# Editing a minibinder against a Christensenella metal-binding protein

The target is a metal-binding protein from Christensenella: MFCAPVKVPGINFYPELRPLCEMNNCGCFATNWGCPPGCGSVDTLSAKVRAYPLGLVYQYVGKLADSFDVEGMMETNRVFNGITLAIKDYLSKNCSDFLVLGAGKCNICETCTYPDAPCRFPDLTNVSVEACGINVSELCSQCGLDYIHGPNTVTNTGLILYHDTSL

The starting minibinder is: RSMLLRLHVFFLRLASKMAKEAKKPIYFSMRLSKNFILQIDFNEPEDGEDGEEITNKLMDKIDAIADNDDLSDDEIMEKLRKLGQ

Folding the sequences together gives this model.
């Protein structure tokens, strides 16, 4: 598990990443409230991120038996989503203004209400770093983290956005 | 306390909890400053030692540092840096 700080004004935003997601290469487009279009426009999401001066990039690295270990990839994401939820629970009790971005689609509910009803847990909805138009490889490089942690590994990367009022 | 320091302490506690619950070693690495990285292997035993006991002793030291209201943020960061050596 890894983390490193980043200054939000140094983060670059690429609206052109949204059309690539709409090609549905991952299979998650229009399937849950955390993915496009349900999570909102890239302009709206990037504006929310830019409202914060400080970020903390966080990662979980899973080991894979081989490059086709789908079960290991799913287990890594399950653990990472648990970390994201633990962060949200901590910050909800200890911080008045924050945003937590995760990896992949929202998996909070067994069956998502998208598109037929509003999200059951809007404060817990998983929105990925990429959904905000952020290049995760570039973000990792900017804070001194590896995007890929070696052969037969999978990395999930998130971003915590906050204010430092003790400055 | 600064939010960054509070988040670092939260991650240390989370990594320890995950290692204990999974009964597996957890490697944790965090950047405390531009020139300093804290690296900890939770539940990684040395020869003849209990990995869970080592993790508990390390967490007792972390808690004693983090919960000491007499320490400034910079003093806490320096003491945590020394634990990671």
């Amino acid at each position: 598990m890894f983390c490193a700080p980043v200054k939000v004004p140094g983060i670059n935003f690429y609206p052109e990443l949204r059309p690539l997601c709409e090609m549905n290469n991952c299979g998650c487009f229009a399937t849950n409230w955390g993915c496009p279009p349900g999570c909102g426009s890239v302009d709206t999401l990037s504006a929310k991120v830019r409202a914060y001066p400080l970020g903390l990039v966080y990662q979980y690295v899973g080991k894979l038996a081989d490059s086709f270990d789908v079960e290991g990839m799913m287990e890594t994401n399950r653990v990472f989503n648990g970390i994201t939820l633990a962060i949200k629970d901590y910050l909800s009790k200890n911080c008045s203004d924050f945003l937590v971005l995760g990896a992949g689609k929202c998996n909070i509910c067994e069956t998502c209400t998208y598109p037929d009803a509003p999200c059951r847990f809007p404060d817990l909805t998983n929105v990925s770093v990429e959904a905000c138009g952020i290049n995760v490889s570039e973000l990792c490089s900017q804070c001194g983290l590896d995007y890929i942690h070696g052969p037969n590994t999978v990395t999930n990367t998130g971003l915590i956005l906050y204010h430092d009022t003790s400055l | 306390r600064s939010m960054l320091l509070r988040l670092h302490v939260f991650f240390l506690r989370l990594a320890s909890k995950m290692a204990k619950e999974a009964k597996k070693p957890i490697y944790f690495s965090m950047r405390l400053s531009k020139n300093f990285i804290l690296q900890i292997d939770f539940n990684e035993p040395e020869d003849g030692e209990d990995g869970e006991e080592i993790t508990n002793k390390l967490m007792d030291k972390i808690d004693a540092i983090a919960d000491n209201d007499d320490l400034s943020d910079d003093e806490i960061m320096e003491k945590l840096r020394k634990l990671g050596q």

Nothing here is measured in an experiment; all structures and binding effects are computational predictions.

## Round 1: R6N and I37T

The calculation favors R6N with I37T, making this design the incumbent, the one to beat. Binder Arg6 hydrogen-bonds to the backbone of target Asn94, whereas the shorter Asn6 only grazes target Tyr90. In the binder's second strand, Ile37 has no stable contact, but Thr37 brushes target Cys3, Ala4, Cys143 and Leu145.

The starting binder pairs with the target's N-terminal strand through its first strand, while the incumbent uses its second. Threonine may suit that arrangement, though neither edit is tested alone.

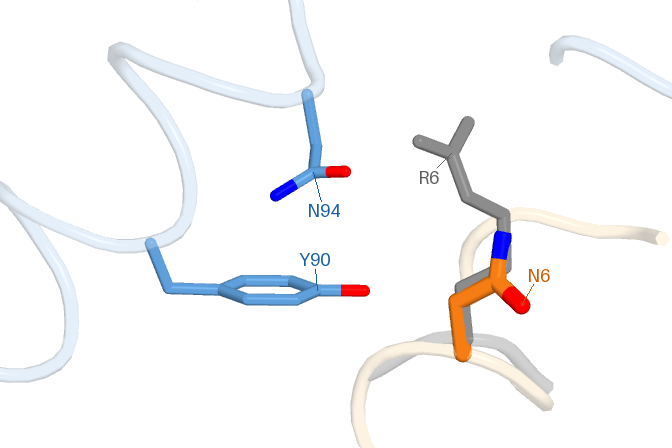
R6N near target Tyr90 and Asn94, with the old side chain gray, the new one orange and target residues blue. In every panel, a dashed line is a polar contact in that particular model; the description keeps to bonds found in a majority of the models.

## Round 2: F10I, L38P and Q39L

F10I, L38P and Q39L are disfavored together. In the binder's first helix, Phe10 lies against target Ala86, Ile87 and Tyr90, while Ile10 keeps only Tyr90. Binder Pro38, lacking an amide hydrogen, loses Leu38's backbone bond to target Cys3, although binder Thr37 gains a bond there. Either loss could matter. Binder position 39 stays against target Phe2.

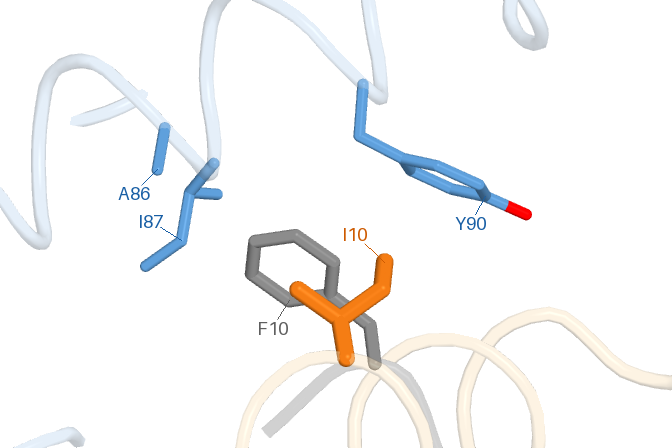
F10I beside target Ala86, Ile87 and Tyr90.

## Round 3: L7K and H8L

L7K with H8L is strongly disfavored. Binder Leu7 nestles among target Leu56, Tyr90, Ile160 and Tyr162; Lys7 merely skims the tyrosines and target Asp164. Binder Leu8 loses histidine's faint contacts, and the binder shifts position. Placing a charge in a hydrophobic pocket is the likely cost.

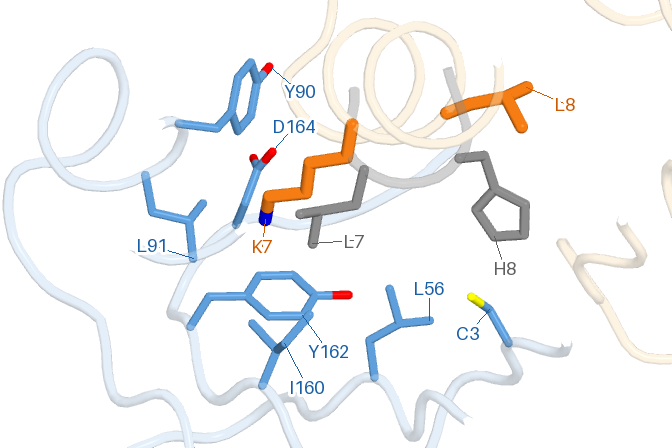
L7K and H8L with target Cys3, Leu56, Tyr90, Ile160 and Tyr162.

## Round 4: N6W and F11L

The calculation disfavors N6W with F11L. Binder Trp6 reaches target Leu167, but farther along the helix Leu11 gives up Phe11's contacts with target Leu56, Tyr58 and Ile160. Leucine probably underfills the space that the ring occupies.

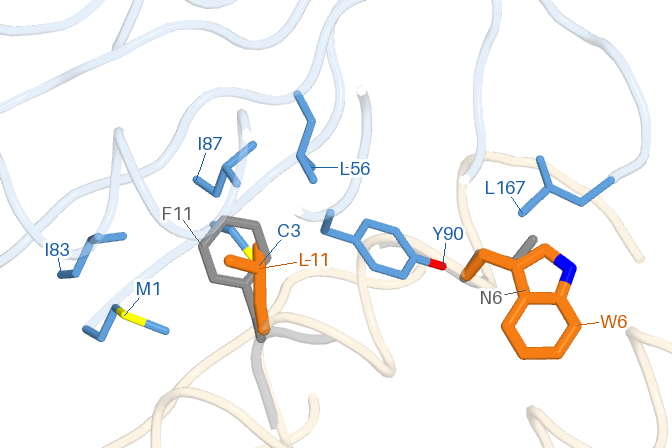
F11L and N6W with target Met1, Leu56, Ile87, Tyr90 and Leu167.

## Round 5: T37I, P45G and N56D

Combining T37I, P45G and N56D is disfavored. Restoring isoleucine removes binder Thr37's light contacts, while binder positions 45, in a loop, and 56, in the second helix, have no stable target contact before or after. This fits a useful role for threonine, though the other edits could affect the fold.

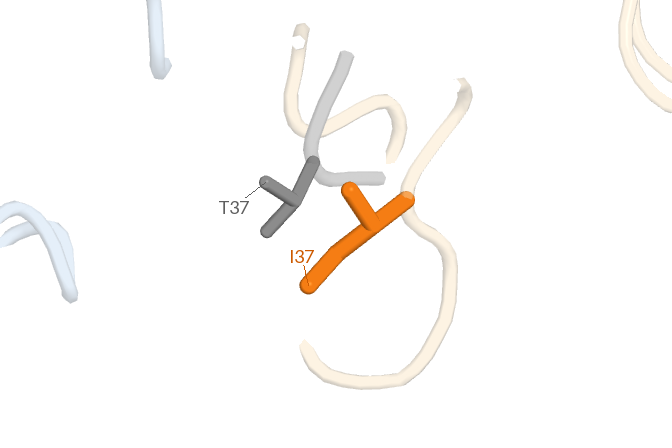
T37I, with the old binder laid onto the new pose and no target residue close enough to draw.

## Round 6: L14V and T37F

L14V and T37F yield a strongly disfavored design. Binder Leu14 rests on target Ile83 and Ala86, whereas Val14 meets target Met1 instead. Binder Phe37 loses threonine's light contacts. Valine's shorter reach and lower helix propensity may add to the loss on the strand.

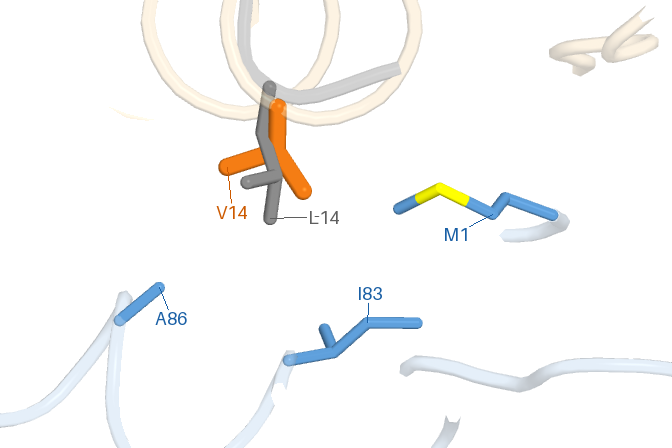
L14V near target Met1, Ile83 and Ala86.

## Round 7: R1S and Q39M

R1S with Q39M is disfavored. At the binder's N-terminus, Arg1's glancing contact with target Leu167 gives way to a backbone hydrogen bond from Ser1 to target Ser166. Binder Met39, however, loses glutamine's packing against target Phe2, which may matter more than a bond between chain ends.

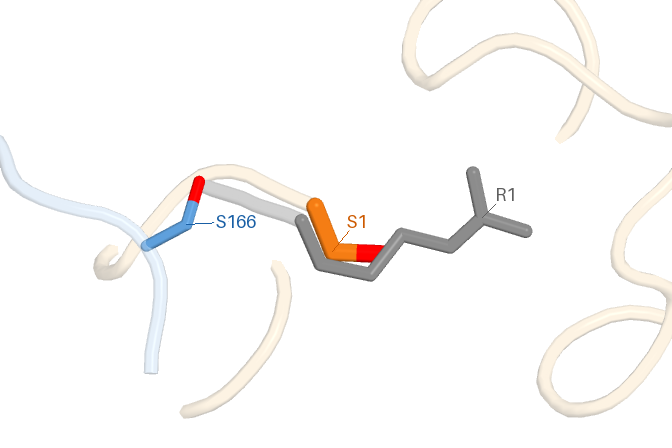
R1S beside target Ser166.

## Round 8: F10T, A15M and F36I

The calculation strongly disfavors F10T, A15M and F36I. Binder Thr10 keeps target Tyr90 but loses Ala86 and Ile87, as Ile10 does in round 2. Binder Met15 adds target Ile83 to alanine's contact with Met1, while binder Ile36 loses Phe36's hold on target Pro5. The two rounds suggest that position 10 needs a broad side chain, though neither isolates it.

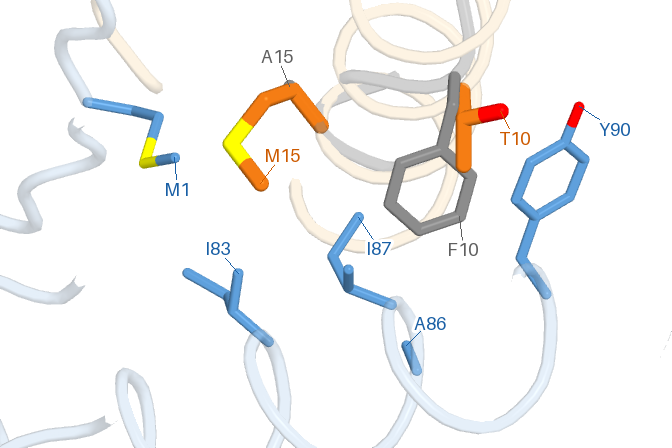
F10T and A15M with target Met1, Ile83, Ala86, Ile87 and Tyr90.

## Round 9: L14Y, I40V and F42Q

Together, L14Y, I40V and F42Q are strongly disfavored. Binder Tyr14 retains leucine's partners and adds target Met1. On the binder's second strand, Ile40 and Phe42 both press against that methionine, and Ile40 also pairs with its backbone. Val40 and Gln42 keep none of this, pointing to a loosened strand as the likelier cause.

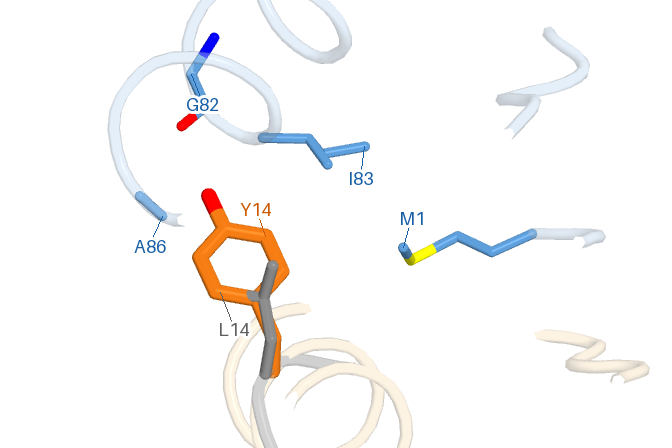
L14Y among target Met1, Gly82, Ile83 and Ala86.

## Round 10: L7M and T37L

L7M plus T37L is disfavored. Binder Met7 stays in leucine's pocket, trading target Tyr90 for Leu91. Binder Leu37, like isoleucine and phenylalanine there, finds no lasting partner. The cost could lie in methionine's flexibility, the loss of the small polar threonine, or both.

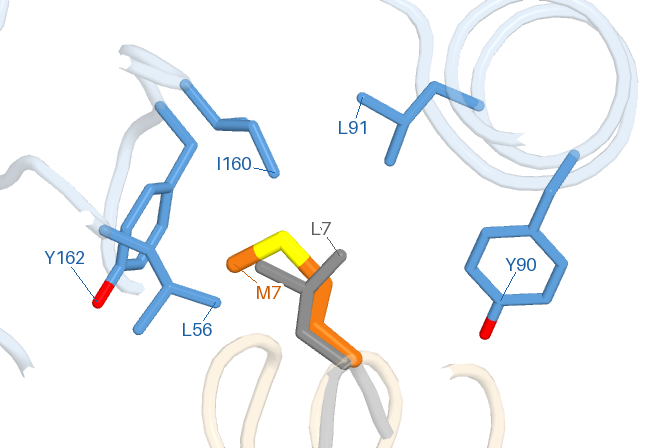
L7M among target Leu56, Tyr90, Leu91, Ile160 and Tyr162.

## Round 11: L4F and N35V

The calculation disfavors L4F with N35V. Binder position 4 sits against target Pro5 with either side chain, so the ring gains no partner. In a binder loop, Val35 loses asparagine's light touch on target Pro5 and Cys143, and elsewhere binder Met3 leaves target Cys95. These small changes offer no clear explanation.

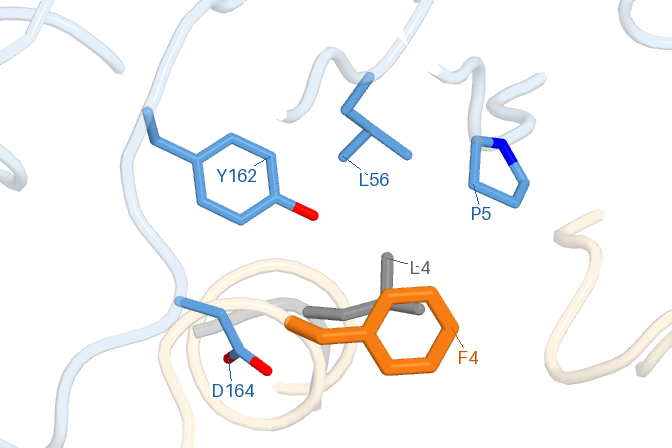
L4F with target Pro5, Leu56, Tyr162 and Asp164.

## Round 12: R1Y, F11Q and K34I

R1Y, F11Q and K34I are strongly disfavored. The variant cannot be placed reliably on the target, so its contacts are unknown. In the incumbent, Arg1 and Lys34 make little or no contact, while Phe11 is surrounded by target Met1, Cys3, Leu56, Tyr58, Ile87 and Ile160. Polar glutamine in that hydrophobic site is the main suspect.

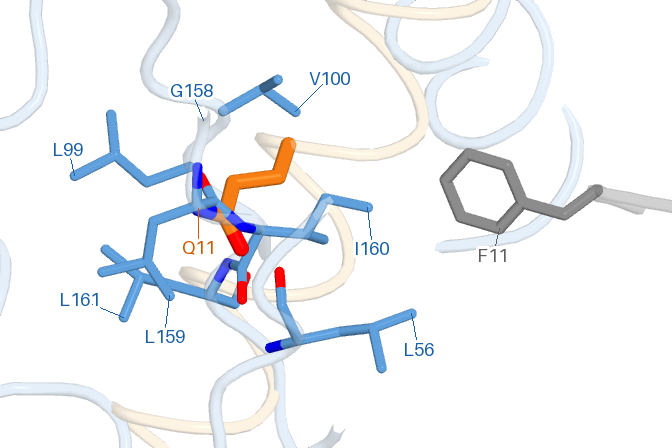
F11Q, with the variant laid onto the earlier design's pose, near target Leu56, Leu99, Val100 and Ile160.

## Round 13: M3L and L38F

Pairing M3L with L38F is disfavored. Binder Leu3 keeps methionine's contact with target Tyr162 but misses Cys95. Binder Phe38 loses both the packing and the backbone bond that Leu38 makes with target Cys3, perhaps because the ring is too bulky to let the strands meet.

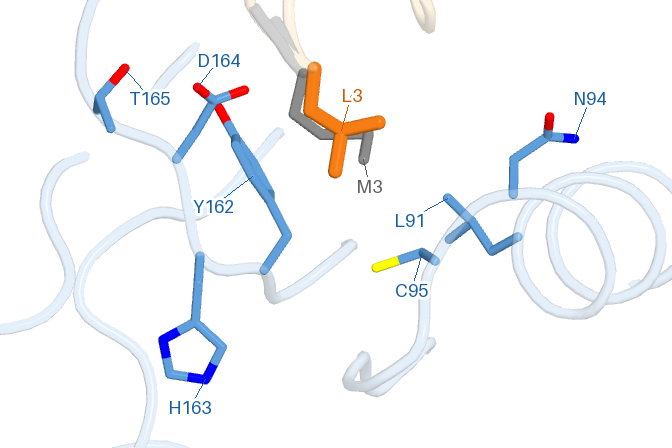
M3L near target Leu91, Asn94, Cys95 and Tyr162.

## Round 14: S2P, M18V and F36V

S2P, M18V and F36V are disfavored as a set. Binder position 2 remains marginal to the interface. Binder Met18 leans on target Met1 and Ile83, whereas Val18 only grazes Val79 and Ile83, and binder Val36 loses target Pro5. Both valines seem too short for their sites.

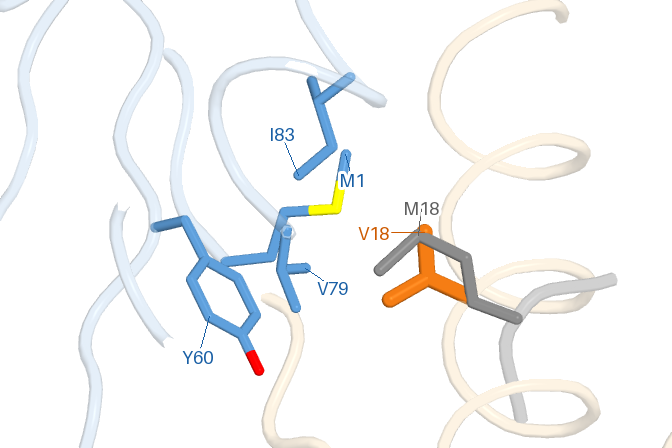
M18V with target Met1, Tyr60, Val79 and Ile83.

## Round 15: N6R, F36R and Q39E

N6R, F36R and Q39E are strongly favored, and the variant becomes the incumbent. Binder Arg6 regains its hydrogen bond to the backbone of target Asn94 and lies against Leu167. Binder Arg36 and Glu39 preserve contact with target Pro5 and Phe2, respectively, and binder Thr37 settles onto target Ala4.

Long charged side chains can pack through their carbon stems while their tips stay in water, which may explain the fit. No single edit can be given the credit.

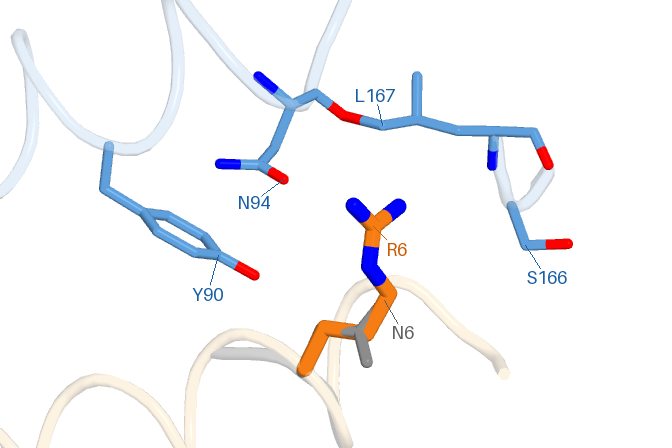
N6R with target Tyr90, Asn94, Ser166 and Leu167.

## Round 16: M3Q and N35S

The calculation is essentially indifferent to M3Q with N35S, so the incumbent stays. Binder Gln3 keeps target Tyr162 and loses Cys95, while binder Ser35 brushes target Pro5 as asparagine does. The Cys95 contact thus appears dispensable, which hints that L38F is the costlier edit in round 13.

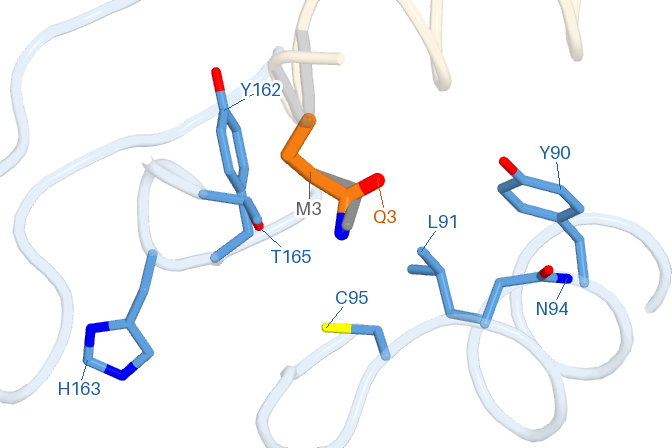
M3Q near target Tyr90, Asn94, Cys95 and Tyr162.

## What this target wants from a binder

The best design comes from round 15 and is strongly favored over the start, with a confidently predicted interface. It carries I37T, F36R and Q39E, and position 6 is back to arginine.

Final sequence: RSMLLRLHVFFLRLASKMAKEAKKPIYFSMRLSKNRTLEIDFNEPEDGEDGEEITNKLMDKIDAIADNDDLSDDEIMEKLRKLGQ

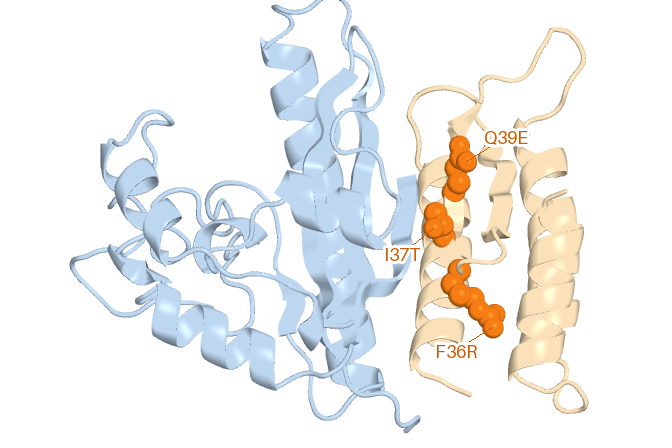
The final complex, with the target pale blue, the binder pale orange and side chains that differ from the start as orange spheres.

The predictions favor a binder helix with a hydrophobic face: leucine at 7 and 14, phenylalanine at 10 and 11, and methionine at 18. Together these cover the target helix from Ile83 to Tyr90 and the adjoining sheet. At the rim, binder Arg6 reaches the backbone of target Asn94, and binder position 3 appears to tolerate glutamine.

They also favor a binder strand whose Leu38 and Ile40 pair with the backbones of target Cys3 and Met1, supported by binder Phe42. Small, polar threonine suits position 37, and arginine at 36 and glutamate at 39 fit alongside it.

Because the edits come in groups, these preferences are inferences. The predictions argue against charged or polar residues at binder positions 7 and 11, shorter side chains along the hydrophobic face, large hydrophobic residues at 37, and anything that breaks the strand pairing.